The starting design was a nanobody directed at a DUF4878 domain-containing protein from a Thermoleophilaceae bacterium, and it sat against the target's helices and neighboring loops.

Target sequence: MEGAREAAEGYVQALKDGDGETACELLTRGAVDELEDRTRTDCADSLGALFGAVEGASEDLERLEVTDVNVAGRVATATISGGPGGRVTKELAKEGEEWRLTSPIGG

Starting nanobody: EVQLVESGGGLVQAGESLRLSCAASGSTIENAQLGWYRQPPGKQREGVAAIDFSDFAIYAESVKGRFAISKANAKNTVYLQMNSLRPEDTAVYYCKVFLRSREYWGQGTQVTVSS

Predicted starting complex, target first:
């Protein structure tokens, strides 16, 4: 529960910072592979480029927050609110001992 | 090699609307990040809007609520709908495609907004 929330919050903070490397570390291997296969672009570059593309967009991104986290065994959901896309729910899964998102916001 | 051609620029009065188009060739843009940038007279180029393959869009605060980025994958084209235009929106507008770890830029289209 706390681990899943920390991973979701860390991911949102990485997006706010334009830190594609950290954001990608918080995705599952499958999510990284799918993003890289689809875009033919390194995950860190893809996420960093999008969230850093527009100066000033950080005010909109600053409103992003994790509002609800539900854990069931080795999967979890986190609700992320306040952003440009409104409320979204993201799935997390445990890889080893680490919680990671199974799909990115953006990409 | 991706090639980009912007169109839709011109001279308009403050408060009016314009729609910019950017037609891509040489690759499909379905999986790309797409963006619009502008260079006002005497200033550096600045990002205006970006959209990714999942339709997640972000905007500069100065245009939020007035501009909308969109795309039509079937037409291999990205758009910028510009509403409630102001004189400070005057600039050369460029589209950008980011795909396969490379940036591709158009030649730009002039938008001039008079009071």
């Amino acid at each position: 529960m706390e681990g899943a929330r920390e991973a979701a919050e860390g991911y949102v903070q990485a997006l706010k910072d334009g830190d594609g490397e950290t954001a990608c570390e918080l995705l599952t291997r499958g999510a990284v592979d799918e993003l890289e296969d689809r875009t033919r672009t390194d995950c860190a570059d893809s996420l960093g480029a999008l969230f850093g593309a527009v100066e000033g967009a950080s005010e909109d991104l600053e409103r992003l927050e994790v509002t609800d986290v539900n854990v069931a065994g080795r999967v979890a959901t986190a609700t992320i609110s306040g952003g440009p896309g409104g409320r979204v729910t993201k799935e997390l899964a445990k890889e080893g001992e680490e919680w990671r998102l199974t799909s990115p916001i953006g990409g | 090699e991706v090639q980009l051609v912007e169109s839709g620029g011109g001279l308009v009065q403050a408060g009016e609307s314009l729609r910019l188009s950017c037609a891509a060739s040489g690759s499909t843009i379905e999986n790309a990040q797409l963006g619009w940038y502008r260079q006002p007279p005497g200033k550096q180029r600045e990002g205006v809007a970006a959209i990714d393959f999942s339709d997640f869009a972000i905007y500069a605060e100065s245009v939020k609520g007035r501009f909308a980025i969109s795309k039509a994958n079937a037409k291999n084209t990205v758009y910028l709908q510009m509403n409630s235009l102001r004189p400070e929106d005057t600039a050369v507008y460029y589209c950008k495609v980011f795909l396969r770890s490379r940036e591709y830029w158009g030649q730009g289209t002039q938008v001039t907004v008079s009071s």

Numbering runs sequentially along each chain, not by an antibody scheme. In the binder's CDR1, Asn31 and Gln33 hydrogen-bonded to the target. In CDR2, Phe53 lay against target Leu35, Arg38 and Thr39, and Phe56 against target Phe51, Ile105 and Gly106. CDR3 met the target loop around Thr41. All structures and outcomes here are predictions, and none was checked by experiment. Each design was compared with the best so far, called the parent sequence.

The first design carried p.Phe56Pro + p.Ala57Thr + p.Ile58Ala. Phe56 had occupied its hydrophobic patch, binder Ala57 had grazed target Pro84, and Ile58 had rested on target Val54. It scored far below the parent sequence, and no reliable pose emerged. Removing large nonpolar side chains probably cost packing, and proline may also have strained the loop.

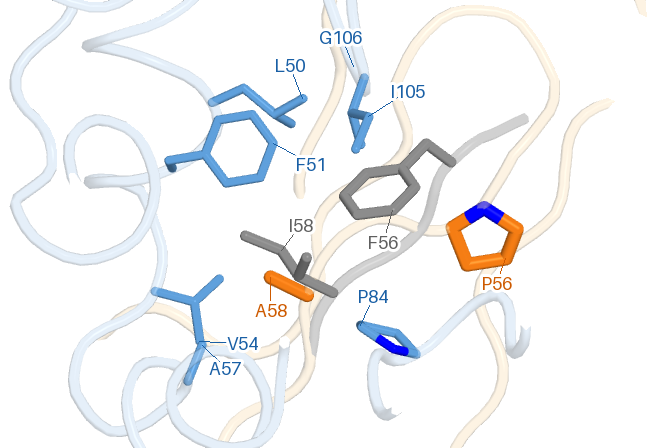
The p.Phe56Pro + p.Ile58Ala changes, laid onto the earlier pose near target Phe51, Val54 and Ile105, with old side chains gray, new ones orange and target residues blue. In every panel, a dashed line is a polar contact in that particular model; the discussion ignores those that don't recur across predictions.

Next came p.Gln33Leu + p.Arg100Lys. Gln33 had hydrogen-bonded to target Ser46, Leu50 and Gly107, while Arg100 had held target Thr39 and Thr41 through its backbone. The modelled interaction got stronger, and this became the parent sequence. Leu33 packed against target Ala49 and Leu50, and Lys100 kept the arginine's contacts. A nonpolar side chain plausibly suited that nonpolar helix face, although neither mutation was tested alone.

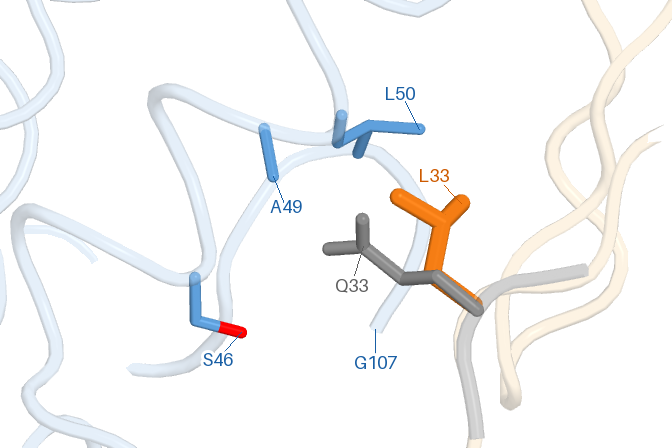
The p.Gln33Leu site beside target Ser46, Ala49 and Leu50.

In p.Phe53Tyr + p.Lys100Arg + p.Ser101Gly, the original ring had touched target Leu35, Arg38, Thr39 and Gly107, and the CDR3 residues had made backbone hydrogen bonds around target Thr41. The design scored below its parent. Those CDR3 bonds survived, but Tyr53 lost target Leu35 and Thr39, so the added hydroxyl may have displaced the ring.

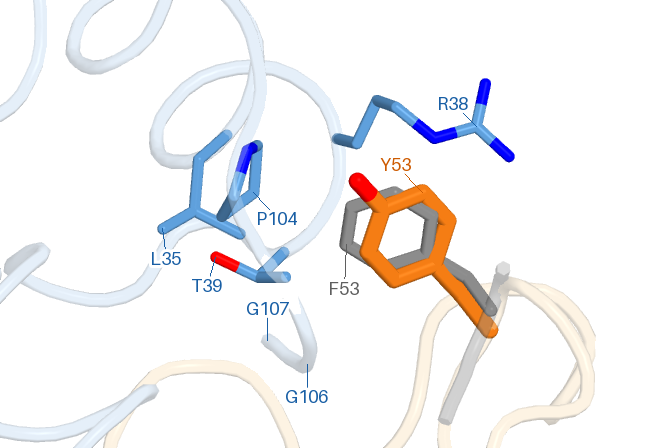
The p.Phe53Tyr site with target Leu35, Arg38 and Thr39.

The combination p.Phe53Asn + p.Phe56Asn + p.Tyr59Phe replaced the rings lying on target Leu35 and Ile105, along with a tyrosine that only brushed target Val54, Ala57 and Asp60. The modelled interaction became much weaker, with no dependable placement. Small polar amides were probably poor substitutes for broad hydrophobic faces.

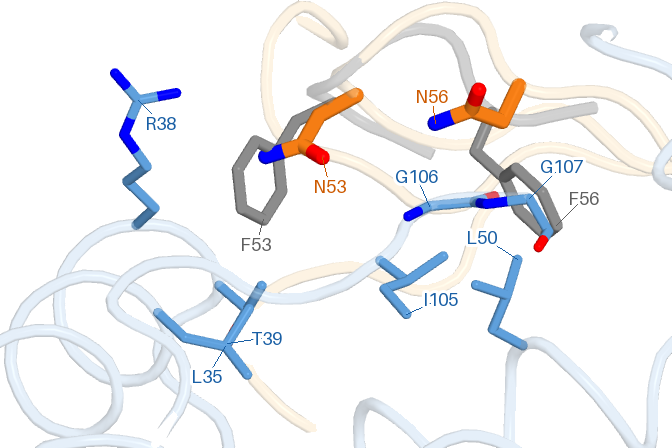
The p.Phe53Asn + p.Phe56Asn changes near target Leu35, Arg38, Leu50 and Ile105.

With p.Phe56Ser + p.Ser101Arg, the residues changed were a ring on target Leu50, Ile105 and Gly106 and a serine whose backbone bonded to target Thr41. This design scored far below the parent sequence and could not be placed with confidence. Serine probably left the hydrophobic patch uncovered, while arginine may have crowded the target loop.

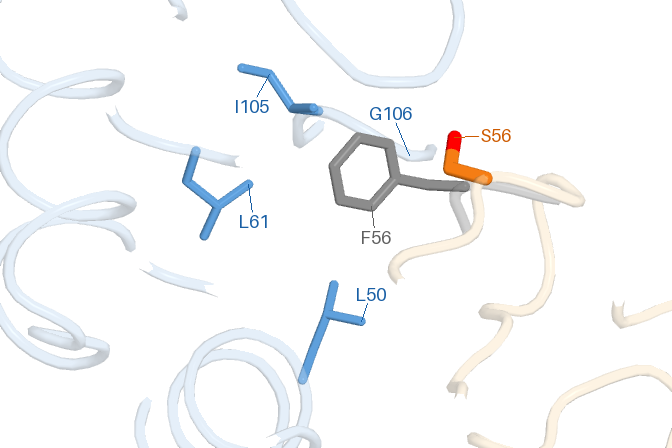
The p.Phe56Ser change, laid onto the earlier pose by target Leu50, Ile105 and Gly106.

Another design combined p.Asn31Glu + p.Ile58Phe + p.Ser101Asn. Asn31 had hydrogen-bonded to target Arg38, Ile58 had packed against target Val54 and Ala57, and Ser101 had bonded to target Thr41. The modelled interaction weakened greatly, and the pose was uncertain. Each replacement was larger than the original, so crowding was possible, but no contacts were available to show it.

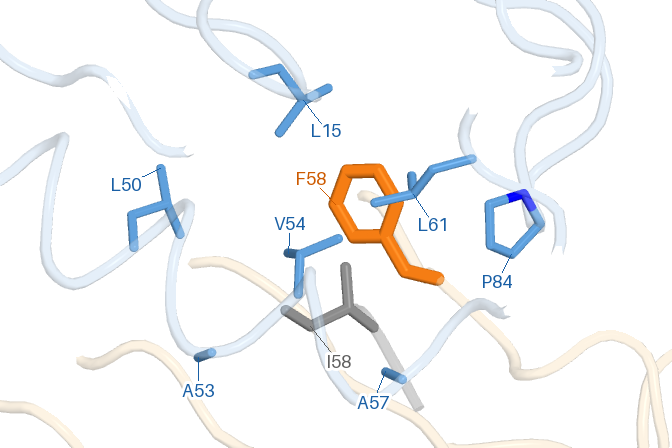
The p.Ile58Phe site among target Leu50, Val54, Ala57 and Leu61.

The pair p.Phe53Tyr + p.Lys100Arg revisited the ring on target Leu35, Arg38 and Thr39 and the lysine alongside target Arg40, this time retaining Ser101. It scored below the parent sequence. Arg100 reproduced the lysine's contacts, but Tyr53 touched only target Arg38, and binder Asn31 and Ser54 lost hydrogen bonds. The earlier decline therefore had not required Gly101, and the tyrosine looked the likelier cause in this setting.

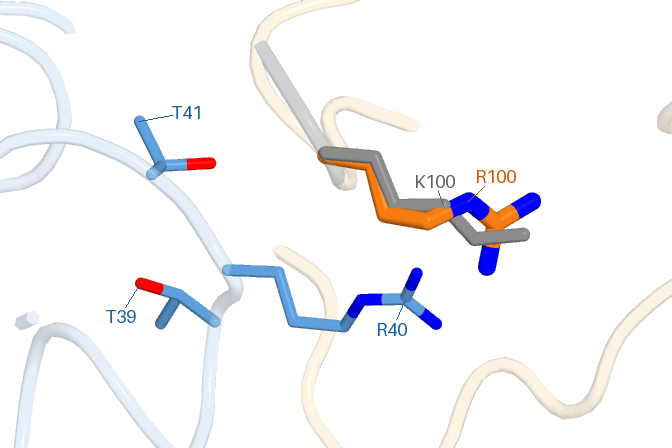
The p.Lys100Arg site beside target Thr39, Arg40 and Thr41.

Then came p.Phe56Tyr + p.Tyr59Arg + p.Ser101Thr, altering the ring on target Leu50, Ile105 and Gly106, the lightly engaged Tyr59, and the serine bonded to target Thr41. The modelled interaction was much weaker. Tyr56 still packed, now against target Pro84, Ile105 and Gly106, and Arg59 stayed peripheral. Thr101, however, lost the hydrogen bond, and binder Leu99 and Lys100 lost contacts with target Thr39. Threonine's branched side chain may have unseated CDR3.

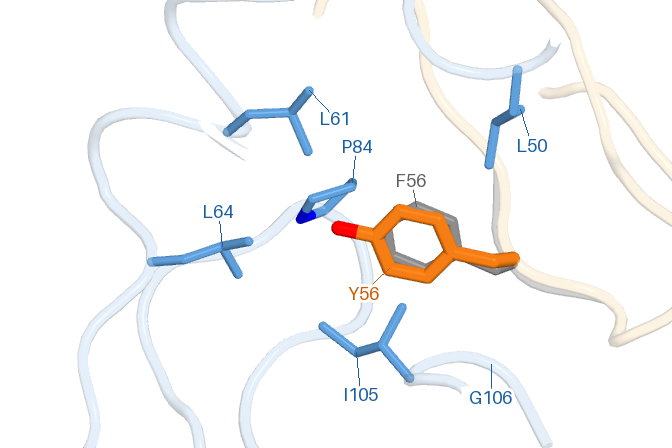
The p.Phe56Tyr site with target Leu50, Pro84, Ile105 and Gly106.

In p.Asp52Met + p.Phe56Leu + p.Ser101Thr, both original CDR2 residues had touched target Leu50 and Gly106, and Ser101 had bonded to target Thr41. The design scored far below its parent and yielded no trustworthy pose. The longer residue at 52, the missing ring or the threonine could each have contributed.

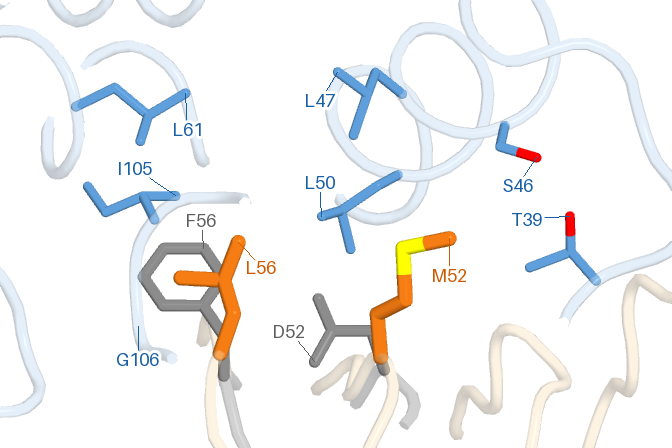
The p.Asp52Met + p.Phe56Leu changes near target Leu50, Ile105 and Gly106.

The set p.Leu33Val + p.Asp52Asn + p.Phe56Tyr changed residues that all touched target Leu50, with Asp52 and Phe56 also meeting target Gly106. The modelled interaction strengthened, and the design became the parent sequence. Val33 kept the leucine's contacts, Asn52 hydrogen-bonded to the backbone of target Gly106, and Tyr56 covered target Phe51, Pro84, Ile105 and Gly106. Binder Ile58 also reached target Phe51 and Leu61. Unlike aspartate, asparagine can donate a hydrogen bond to a backbone carbonyl, which may have helped alongside the wider packing. Tyr56's earlier poor showing may have reflected its companion mutations.

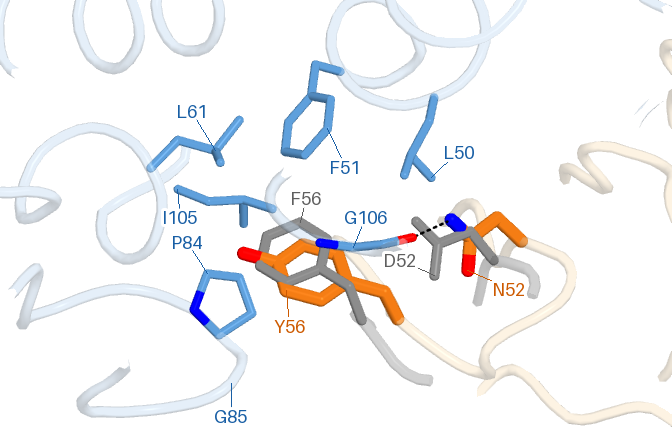
The p.Asp52Asn + p.Phe56Tyr changes with target Leu50, Phe51, Pro84 and Gly106.

Next, p.Ser54Thr + p.Tyr56Leu replaced a serine bonded to the backbone of target Gly106 and the ring spanning target Phe51 to Ile105. The result scored far below the parent sequence. Thr54 touched target Gly107 without the hydrogen bond, and Leu56 no longer reached target Ile105. Leucine's hydrophobicity may have been insufficient without a ring's breadth.

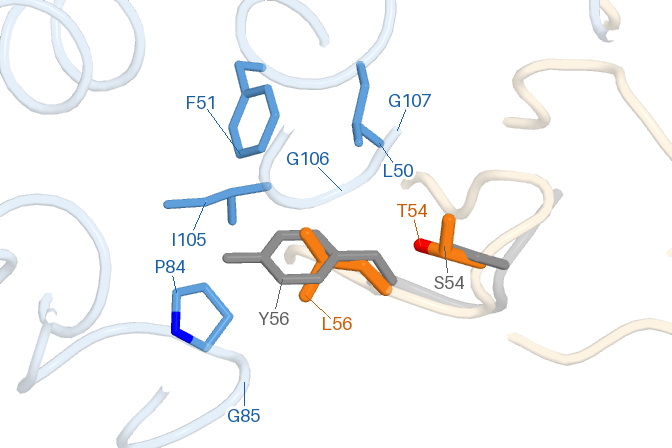
The p.Ser54Thr + p.Tyr56Leu changes near target Phe51, Pro84, Ile105 and Gly107.

Both residues altered in p.Asn52Asp + p.Ser54Asp had hydrogen-bonded to the backbone of target Gly106. The modelled interaction got much weaker. Asp52 bonded to target Gly107 instead, Asp54 formed a salt bridge with target Arg38, and binder Ile58 lost target Phe51 and Leu61. Asp52 had been tolerated before, so the penalty perhaps came from placing a second negative charge close by while giving up the Gly106 bonds.

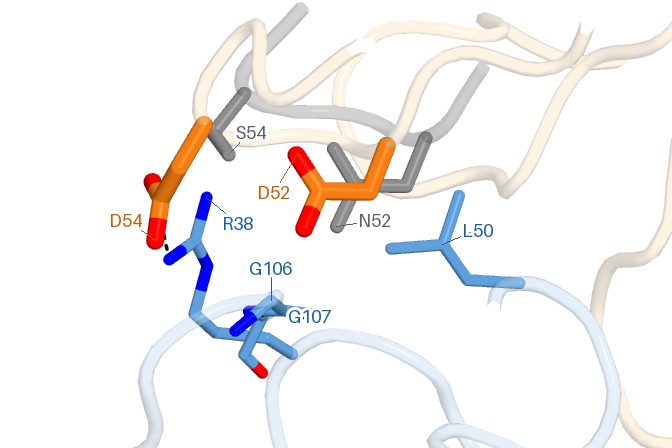
The p.Asn52Asp + p.Ser54Asp changes by target Arg38, Gly106 and Gly107.

For p.Thr28Ser + p.Asn31Tyr + p.Ser101Gly, the parent's Thr28 had no consistent contact, Asn31 bonded to target Arg38, and Ser101 to target Asp45. The design scored about level with the parent sequence, which was retained. Ser28 remained unengaged, Tyr31 packed against target Arg38, and the Gly101 backbone bonded to target Thr41. The new contacts apparently offset the old ones.

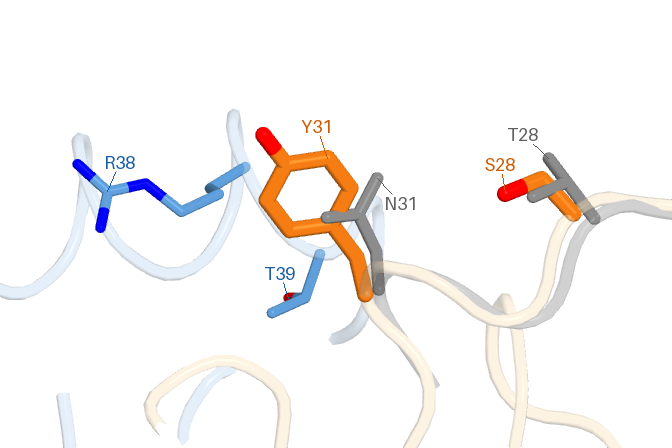
The p.Thr28Ser + p.Asn31Tyr changes, shown with target Arg38 and Thr39.

In p.Tyr59Gly + p.Phe98Leu + p.Lys100Arg, Tyr59 had skimmed target Val54 and Ser58, Phe98 had lain on target Thr41, Asp45 and Ala49, and the Lys100 backbone had bonded to target Thr41. This design scored above the parent sequence and replaced it. The Gly59 backbone bonded to target Ser58, Leu98 kept target Thr41 and Asp45, and Arg100 kept its bond. Binder Val33, Ala50 and Ser101 gained contacts with target Ser46, Leu50 and Asp42, respectively. Shedding bulky rings may have allowed closer seating, though no single mutation could be credited.

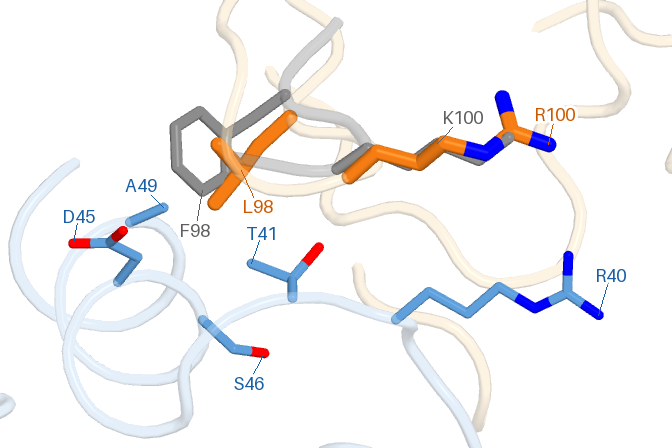
The p.Phe98Leu + p.Lys100Arg changes beside target Arg40, Thr41, Asp45 and Ala49.

The mutations p.Asn31Asp + p.Asn52Ala + p.Phe53Trp replaced asparagines bonded to the backbones of target Arg38 and Gly106, and the ring on target Leu35, Arg38 and Thr39. The modelled interaction weakened. Asp31 made a salt bridge with target Arg38, and Trp53 extended to target Ser46 and Gly107, but both backbone bonds disappeared. Added charge pairing and surface apparently did not repay that loss.

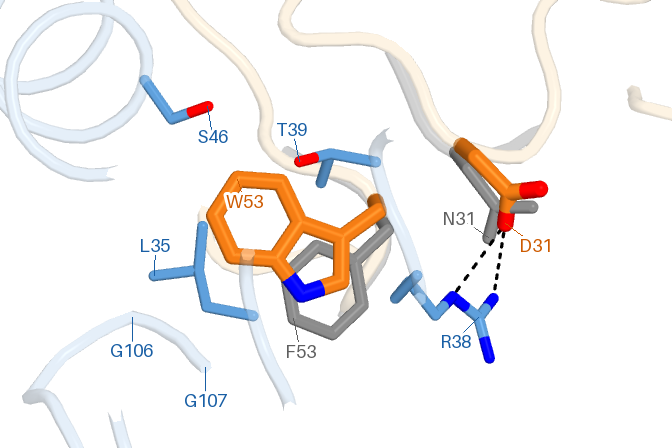
The p.Asn31Asp + p.Phe53Trp changes with target Leu35, Arg38, Thr39 and Ser46.

With p.Phe53Tyr + p.Ser54Arg + p.Ser101Gly, the same ring was changed alongside serines bonded to target Gly106 (Ser54) and to target Thr41 and Asp42 (Ser101). The modelled interaction was essentially unchanged, and the parent sequence stayed. Tyr53 lost target Leu35, and Arg54 touched target Gly107 while approaching the like charge of target Arg38. Gly101 bonded to target Arg40 and Thr41, which may have compensated, but the contacts did not fully explain the tolerance.

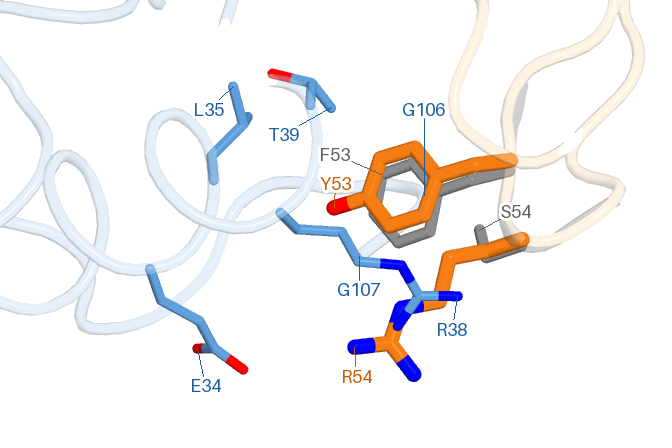
The p.Phe53Tyr + p.Ser54Arg changes near target Leu35, Arg38 and Gly107.

The design p.Asn31Leu + p.Phe53Val + p.Tyr56Val replaced the asparagine bonded to target Arg38 and the rings on target Leu35 and Phe51. It scored far below the parent sequence. The pose shifted, bringing Leu31 onto target Arg38, Thr39 and Ile105 and Val56 onto target Leu15 and Leu50. Val53 kept target Leu35, but binder Val33 and Ala50 left target Leu50. The valines were probably too small to hold the original arrangement.

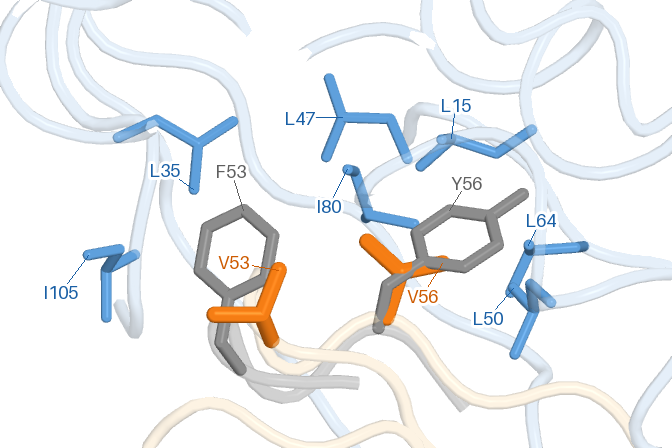
The p.Phe53Val + p.Tyr56Val changes, with the old binder laid onto the new pose near target Leu15, Leu35 and Leu50.

The best design overall carried p.Gln33Val + p.Asp52Asn + p.Phe56Tyr + p.Tyr59Gly + p.Phe98Leu relative to the start, position 100 having returned to arginine. It scored far above the starting design, with a confidently predicted interface.

Final nanobody: EVQLVESGGGLVQAGESLRLSCAASGSTIENAVLGWYRQPPGKQREGVAAINFSDYAIGAESVKGRFAISKANAKNTVYLQMNSLRPEDTAVYYCKVLLRSREYWGQGTQVTVSS

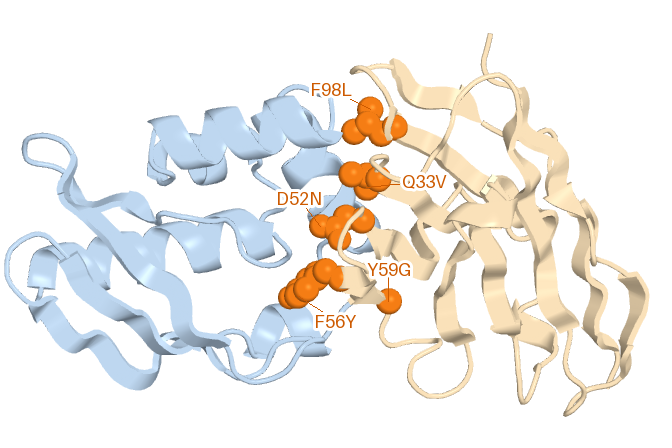
The whole final complex, with the target pale blue, the binder pale orange and side chains differing from the start as orange spheres.

The predictions favored an interface carried by aromatic CDR2 residues. Binder position 56 needed a ring, tyrosine or phenylalanine, over target Phe51, Pro84 and Ile105, with Ile58 packing beside it. At 53 they favored phenylalanine against target Leu35, Arg38 and Thr39, with tyrosine tolerated in one combination. A nonpolar valine or leucine at 33 suited target Ala49 and Leu50.

Around this core, the predictions favored neutral Asn31, Asn52 and Ser54 bonding to the backbone of target Arg38 and Gly106, though 31 and 54 allowed some variation. Glycine at 59 and leucine at 98 were favored together. Along the target's Thr41 loop, backbone bonds accommodated lysine or arginine at 100 and serine or glycine at 101.

Because mutations came in groups, the warnings were also inferences. The predictions argued against removing the ring at 53 or 56, enlarging 101, and adding acidic residues at 31 or 54 to pair with target Arg38.